Designing a nanobody against a DUF4431 domain-containing protein

The target, a DUF4431 domain-containing protein from Enterobacteriaceae: MKKIIYLLLLASFHTFAMGENIYDYKNLIGYTVIAVSKIDGNFDGCDYRKPIVLENDMVLRCSSLDFGYAYYPMVVVLSKDMGKGYSIKTIIDNKVYDMEPILKSNKRH

The starting nanobody: EVQLVESGGGVVQPGGSLRLSCVASRIDISSDYMAWYRQTPGNQRDWLATIDSGGRLFYADSVKGRFTVSRDNAKNTVYLQMNSLRPEDTALYYCRDVVDDYWGQGTLVTVSS

The site spans target strands carrying Y86, I88 and D98 through P101, plus neighbouring loops. The binder's CDR2 pairs its backbone with target Y86, while framework Y37 hydrogen-bonds to target E100, W47 rests against target M99 through P101, and D61 forms a salt bridge with target K89.

Residues are the binder's unless marked as the target's, and numbering runs sequentially along each chain, without an antibody scheme. All structures and binding effects here are computed, not measured.

Q: S31 in CDR1 and V98 in CDR3 make no lasting contact with the target. What's the verdict on S31T+V98T?

A: Favourable: predicted binding improves over the start, and this candidate becomes the running best. T31 remains uninvolved, T98 grazes target R61, E100, I102 and L103, and V99 now meets target L103, though Y59 and D61 lose some contacts. Threonine may suit that partly charged patch better than valine, but neither change is tested alone.

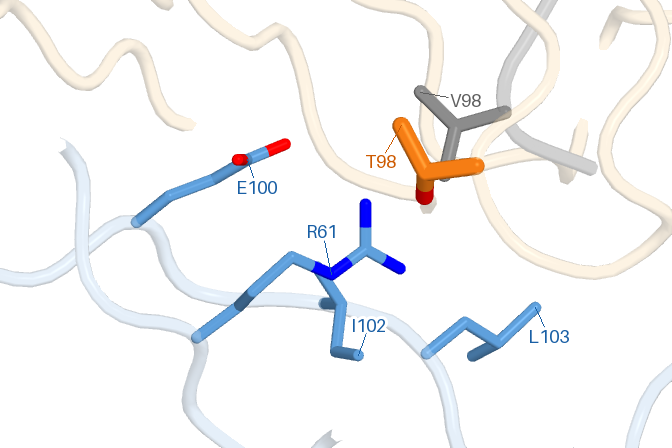
V98T near target R61, E100, I102 and L103, with the old side chain gray, the new one orange and target residues blue. Each close-up shows one of several predicted models, with close polar atoms joined by dashes; some don't hold up in repeat predictions, and the text doesn't count them.

Q: L57 in CDR2 shares a backbone hydrogen bond with target Y86, and V99 in CDR3 touches target L103 and S105. Is L57I+V99F worth synthesizing for tighter binding?

A: Probably not; predicted binding looks unchanged, so the running best stays. I57 keeps the backbone bond, and F99 touches target L103 but no longer S105. The larger ring apparently adds little.

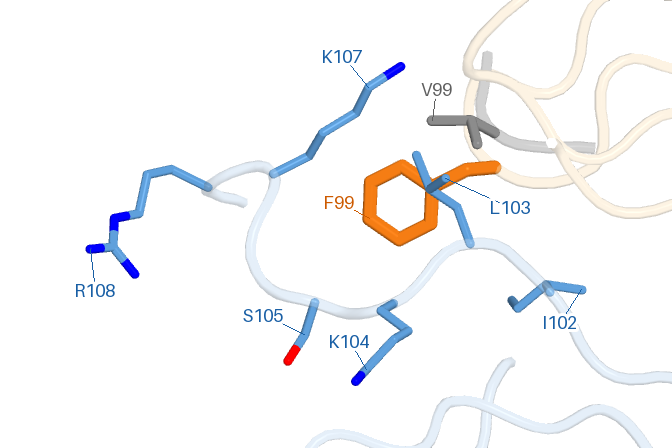
V99F near target L103, K104 and S105.

Q: F58 in CDR2 nestles against target Y86, I88 and P101. What happens to binding if we go with F58L?

A: Predicted binding gets much weaker. No reliable binding arrangement emerges, so the new contacts are unknown. Leucine is hydrophobic too, but probably cannot cover this patch as a broad, flat ring does.

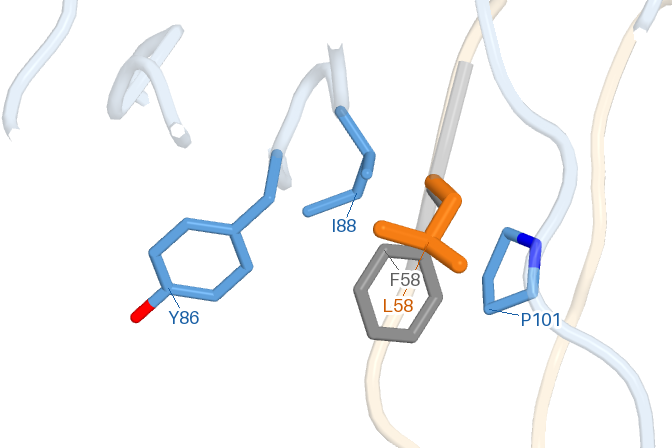
F58L overlaid on the running best's pose, with target Y86, I88 and P101.

Q: L57 bonds to the backbone of target Y86, and F58 covers target Y86, I88 and P101. Is L57G+F58I a stronger binder than the running best, or a weaker one?

A: A far weaker one by prediction, with no dependable placement on the target. Glycine may loosen the paired backbone while isoleucine removes the ring; their effects cannot be separated here.

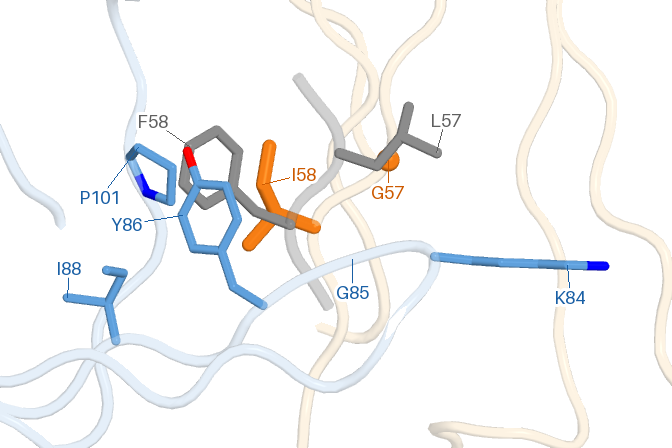
L57G+F58I near target G85, Y86, I88 and P101.

Q: T98 in CDR3 only brushes target R61, E100, I102 and L103. What's the verdict on T98N?

A: Neutral. Computed binding is about the same, and T98 stays. N98 hydrogen-bonds to target E100, but that bond may merely replace bonds to water.

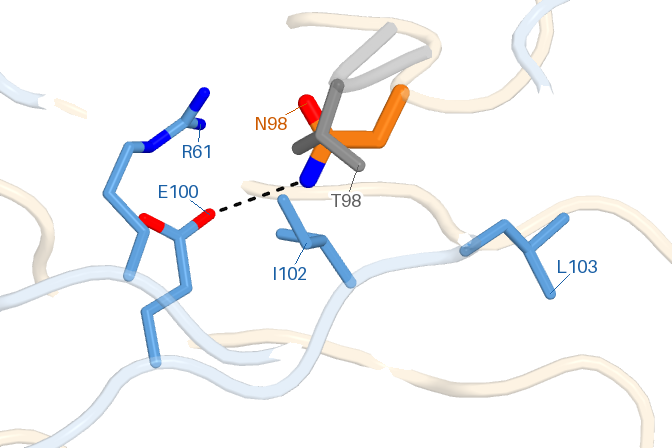
T98N near target R61, E100, I102 and L103.

Q: Y59 in CDR2 lies against target G85 and pairs its backbone with target Y86. Is Y59I worth making for tighter binding?

A: No, it is predicted to bind worse. I59 keeps the backbone bond but loses target G85, which L57 now touches, and W47 loses target P101. The tyrosine ring may help seat this part of the interface.

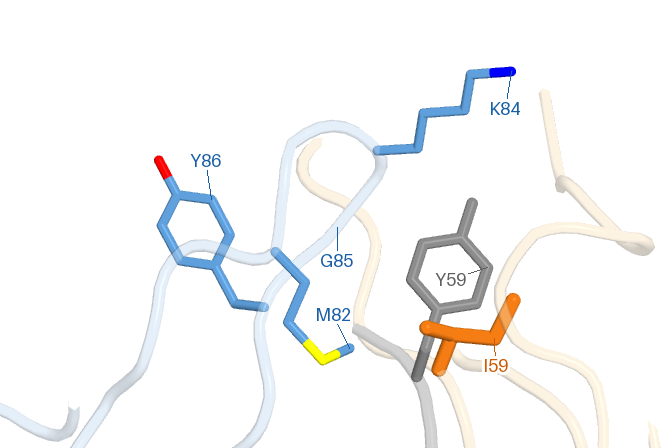
Y59I near target M82, G85 and Y86.

Q: L57 engages target Y86 only through its backbone. What happens to binding with L57Y?

A: It is predicted to weaken. Y57 retains the same bond, so the contacts do not explain the loss.

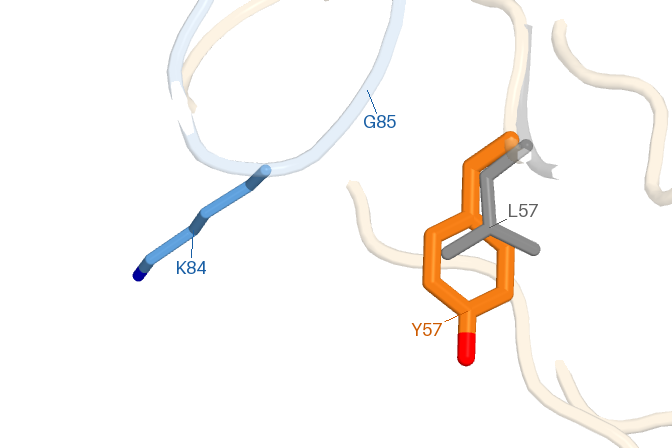
L57Y near target K84 and G85.

Q: T31 in CDR1 has no regular partner on the target. Does T31M give a stronger binder than the running best, or a weaker one?

A: Neither; it is predicted to bind equivalently, and T31 stays. M31 finds no partner either, suggesting that this side chain matters little to the interface.

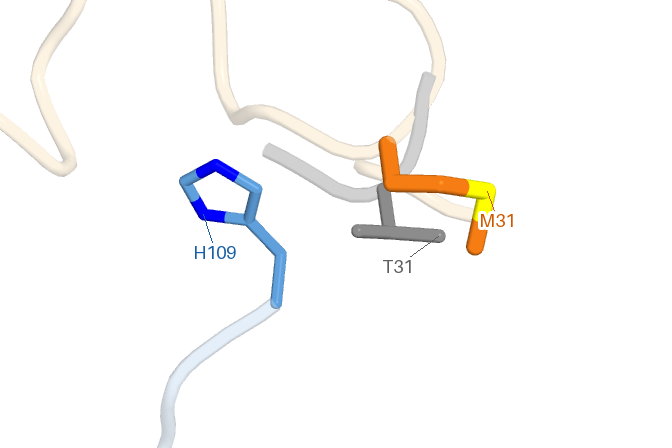
T31M with target H109.

Q: V99 in CDR3 leans on target L103 and S105. What's the verdict on V99T?

A: Neutral. Modelled binding is essentially unchanged, and V99 stays. T99 still touches target S105 and adds a backbone hydrogen bond to it, but leaves target L103. The gain and loss may cancel.

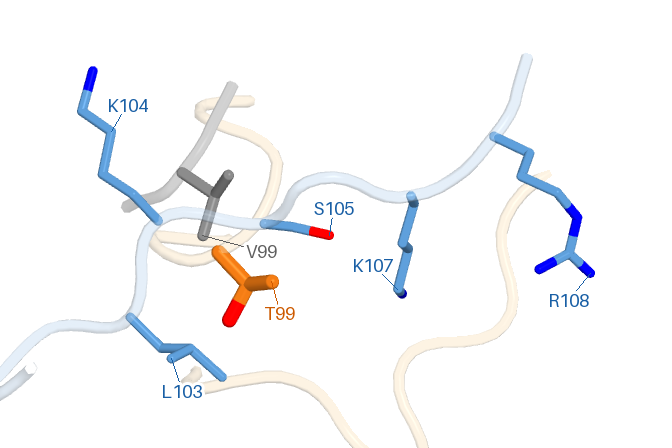
V99T near target L103, K104 and S105.

Q: R96 in CDR3 sits close to target R61, another positive charge. Is R96Y worth synthesizing for tighter binding?

A: No, it is expected to bind worse. The like-charge pairing disappears, but Y96 makes no persistent target contact. Arginine might support the binder's own loop shape, although the contacts cannot establish that.

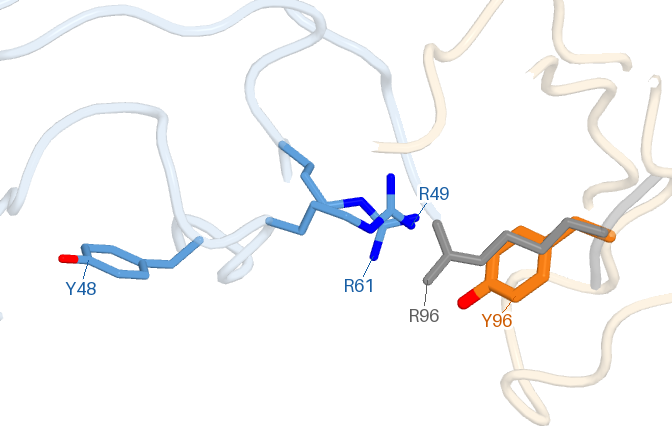
R96Y near target Y48, R49 and R61.

Q: D32 in CDR1 forms a salt bridge with target R108, and T98 grazes target R61, E100, I102 and L103. What happens if we go with D32Y+T98H?

A: Nothing really; predicted binding is roughly unchanged, and neither change is kept. Y32 loses the salt bridge, and H98 settles against target I102. Elsewhere W47, Y59 and D61 gain contacts while Y33 loses target P101 and I102, which may amount to an even trade.

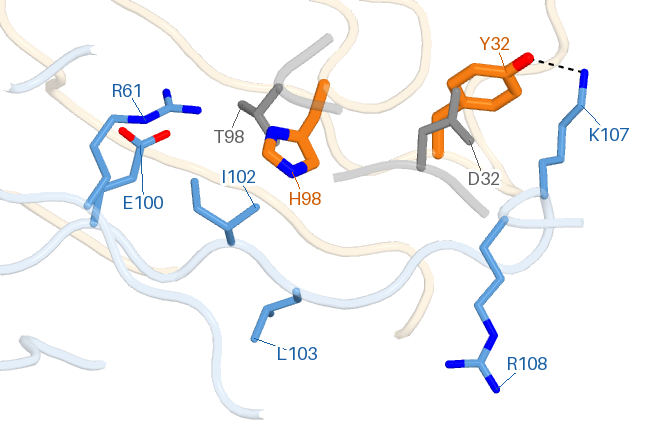
D32Y+T98H near target E100, I102, L103 and R108.

Q: L57 contributes its backbone hydrogen bond to target Y86. Which better describes L57F: stronger than the running best, or weaker?

A: Weaker, by prediction, although the bond survives. With tyrosine also unfavourable and isoleucine tolerated in a paired change, an aromatic ring may be too bulky here. The contacts themselves show no cause.

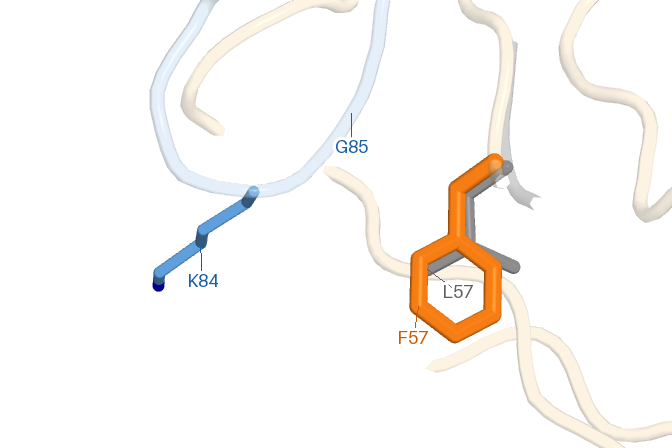
L57F near target K84 and G85.

Q: A35 in CDR1 just reaches target E100. What's the verdict on A35T?

A: Unfavourable, with weaker predicted binding. T35 still only skims target E100, and V99 loses target L103. The branched side chain may crowd its neighbours and nudge CDR3.

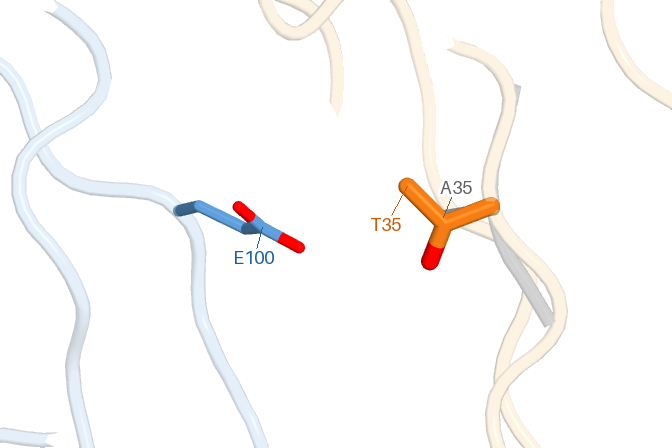
A35T with target E100.

Q: Y33 in CDR1 lies across target P101, I102 and L103. Is Y33D worth synthesizing for tighter binding?

A: Yes, likely worth it: predicted binding improves, and this candidate becomes the running best. D33 touches only target L103, and the binder shifts. D46 meets target S64, and W47 gains a backbone hydrogen bond with target S63 and contact with target M99, while V99 leaves target L103. Removing the ring may let the framework settle closer, though the new charge could also contribute.

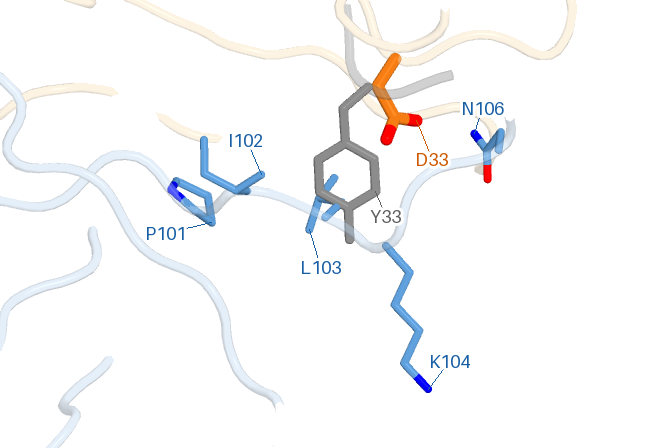
Y33D near target P101, I102 and L103.

Q: F58 now contacts target L103 as well as target Y86, I88 and P101. What happens to binding with F58A?

A: Predicted binding gets much weaker, and the binder cannot be placed reliably. Alanine's methyl group presumably leaves most of this hydrophobic patch uncovered.

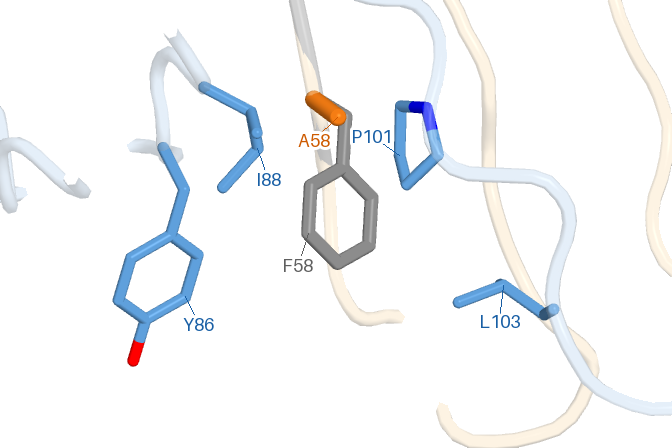
F58A overlaid on the running best's pose, with target Y86, I88, P101 and L103.

Q: With D33 in place, F58 spans target Y86, I88, P101 and L103. In this setting, is F58L stronger than the running best, or weaker?

A: Far weaker by prediction, again without a trustworthy pose. Leucine fares poorly both before and after the shift, suggesting that the ring's size and shape matter beyond hydrophobicity alone.

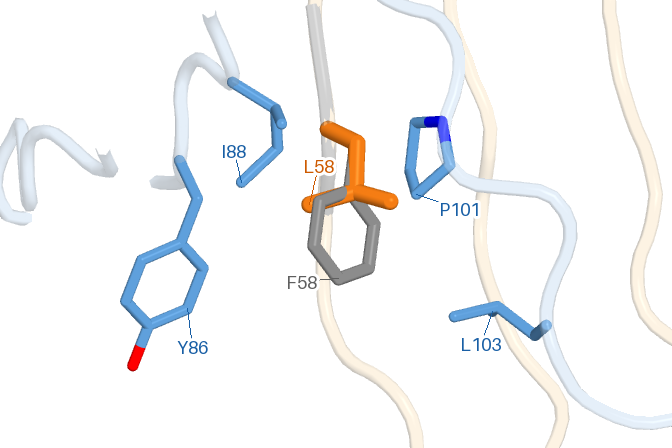
F58L overlaid on the running best's pose, with target Y86, I88, P101 and L103.

The overall best design carries S31T+Y33D+V98T: EVQLVESGGGVVQPGGSLRLSCVASRIDISTDDMAWYRQTPGNQRDWLATIDSGGRLFYADSVKGRFTVSRDNAKNTVYLQMNSLRPEDTALYYCRDTVDDYWGQGTLVTVSS

It is predicted to bind far better than the start, with moderate confidence in its modelled interface.

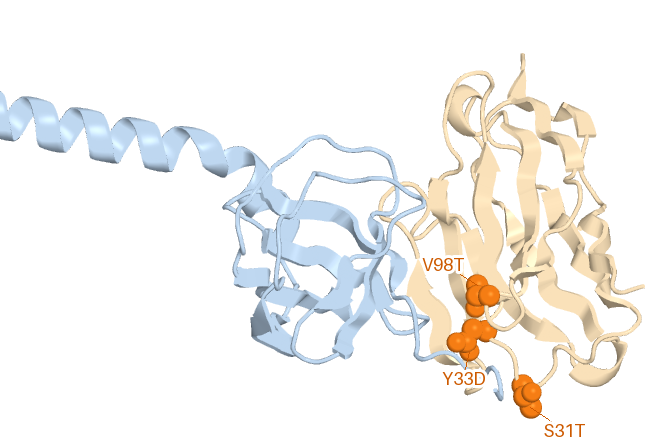
The final complex, with the target pale blue, the binder pale orange and the side chains changed by S31T+Y33D+V98T as orange spheres.

Against this target, the predictions most clearly favour phenylalanine at binder position 58, covering target Y86, I88, P101 and L103. Its neighbours pair their backbones with target Y86, and do best with leucine or perhaps isoleucine at 57 and tyrosine at 59. Framework Y37, W47, D61 and K64 supply further hydrogen bonds, packing and a salt bridge, though no candidate tests them.

The predictions also favour aspartate over tyrosine at 33, small alanine at 35, and arginine over tyrosine at 96 despite the nearby positive charge. Positions 31, 98 and 99 appear tolerant, and extra hydrogen bonds at 98 or 99 bring no computed gain. The changes to avoid are aromatic rings at 57, added bulk at 35, and losing the ring at 59 or, above all, at 58.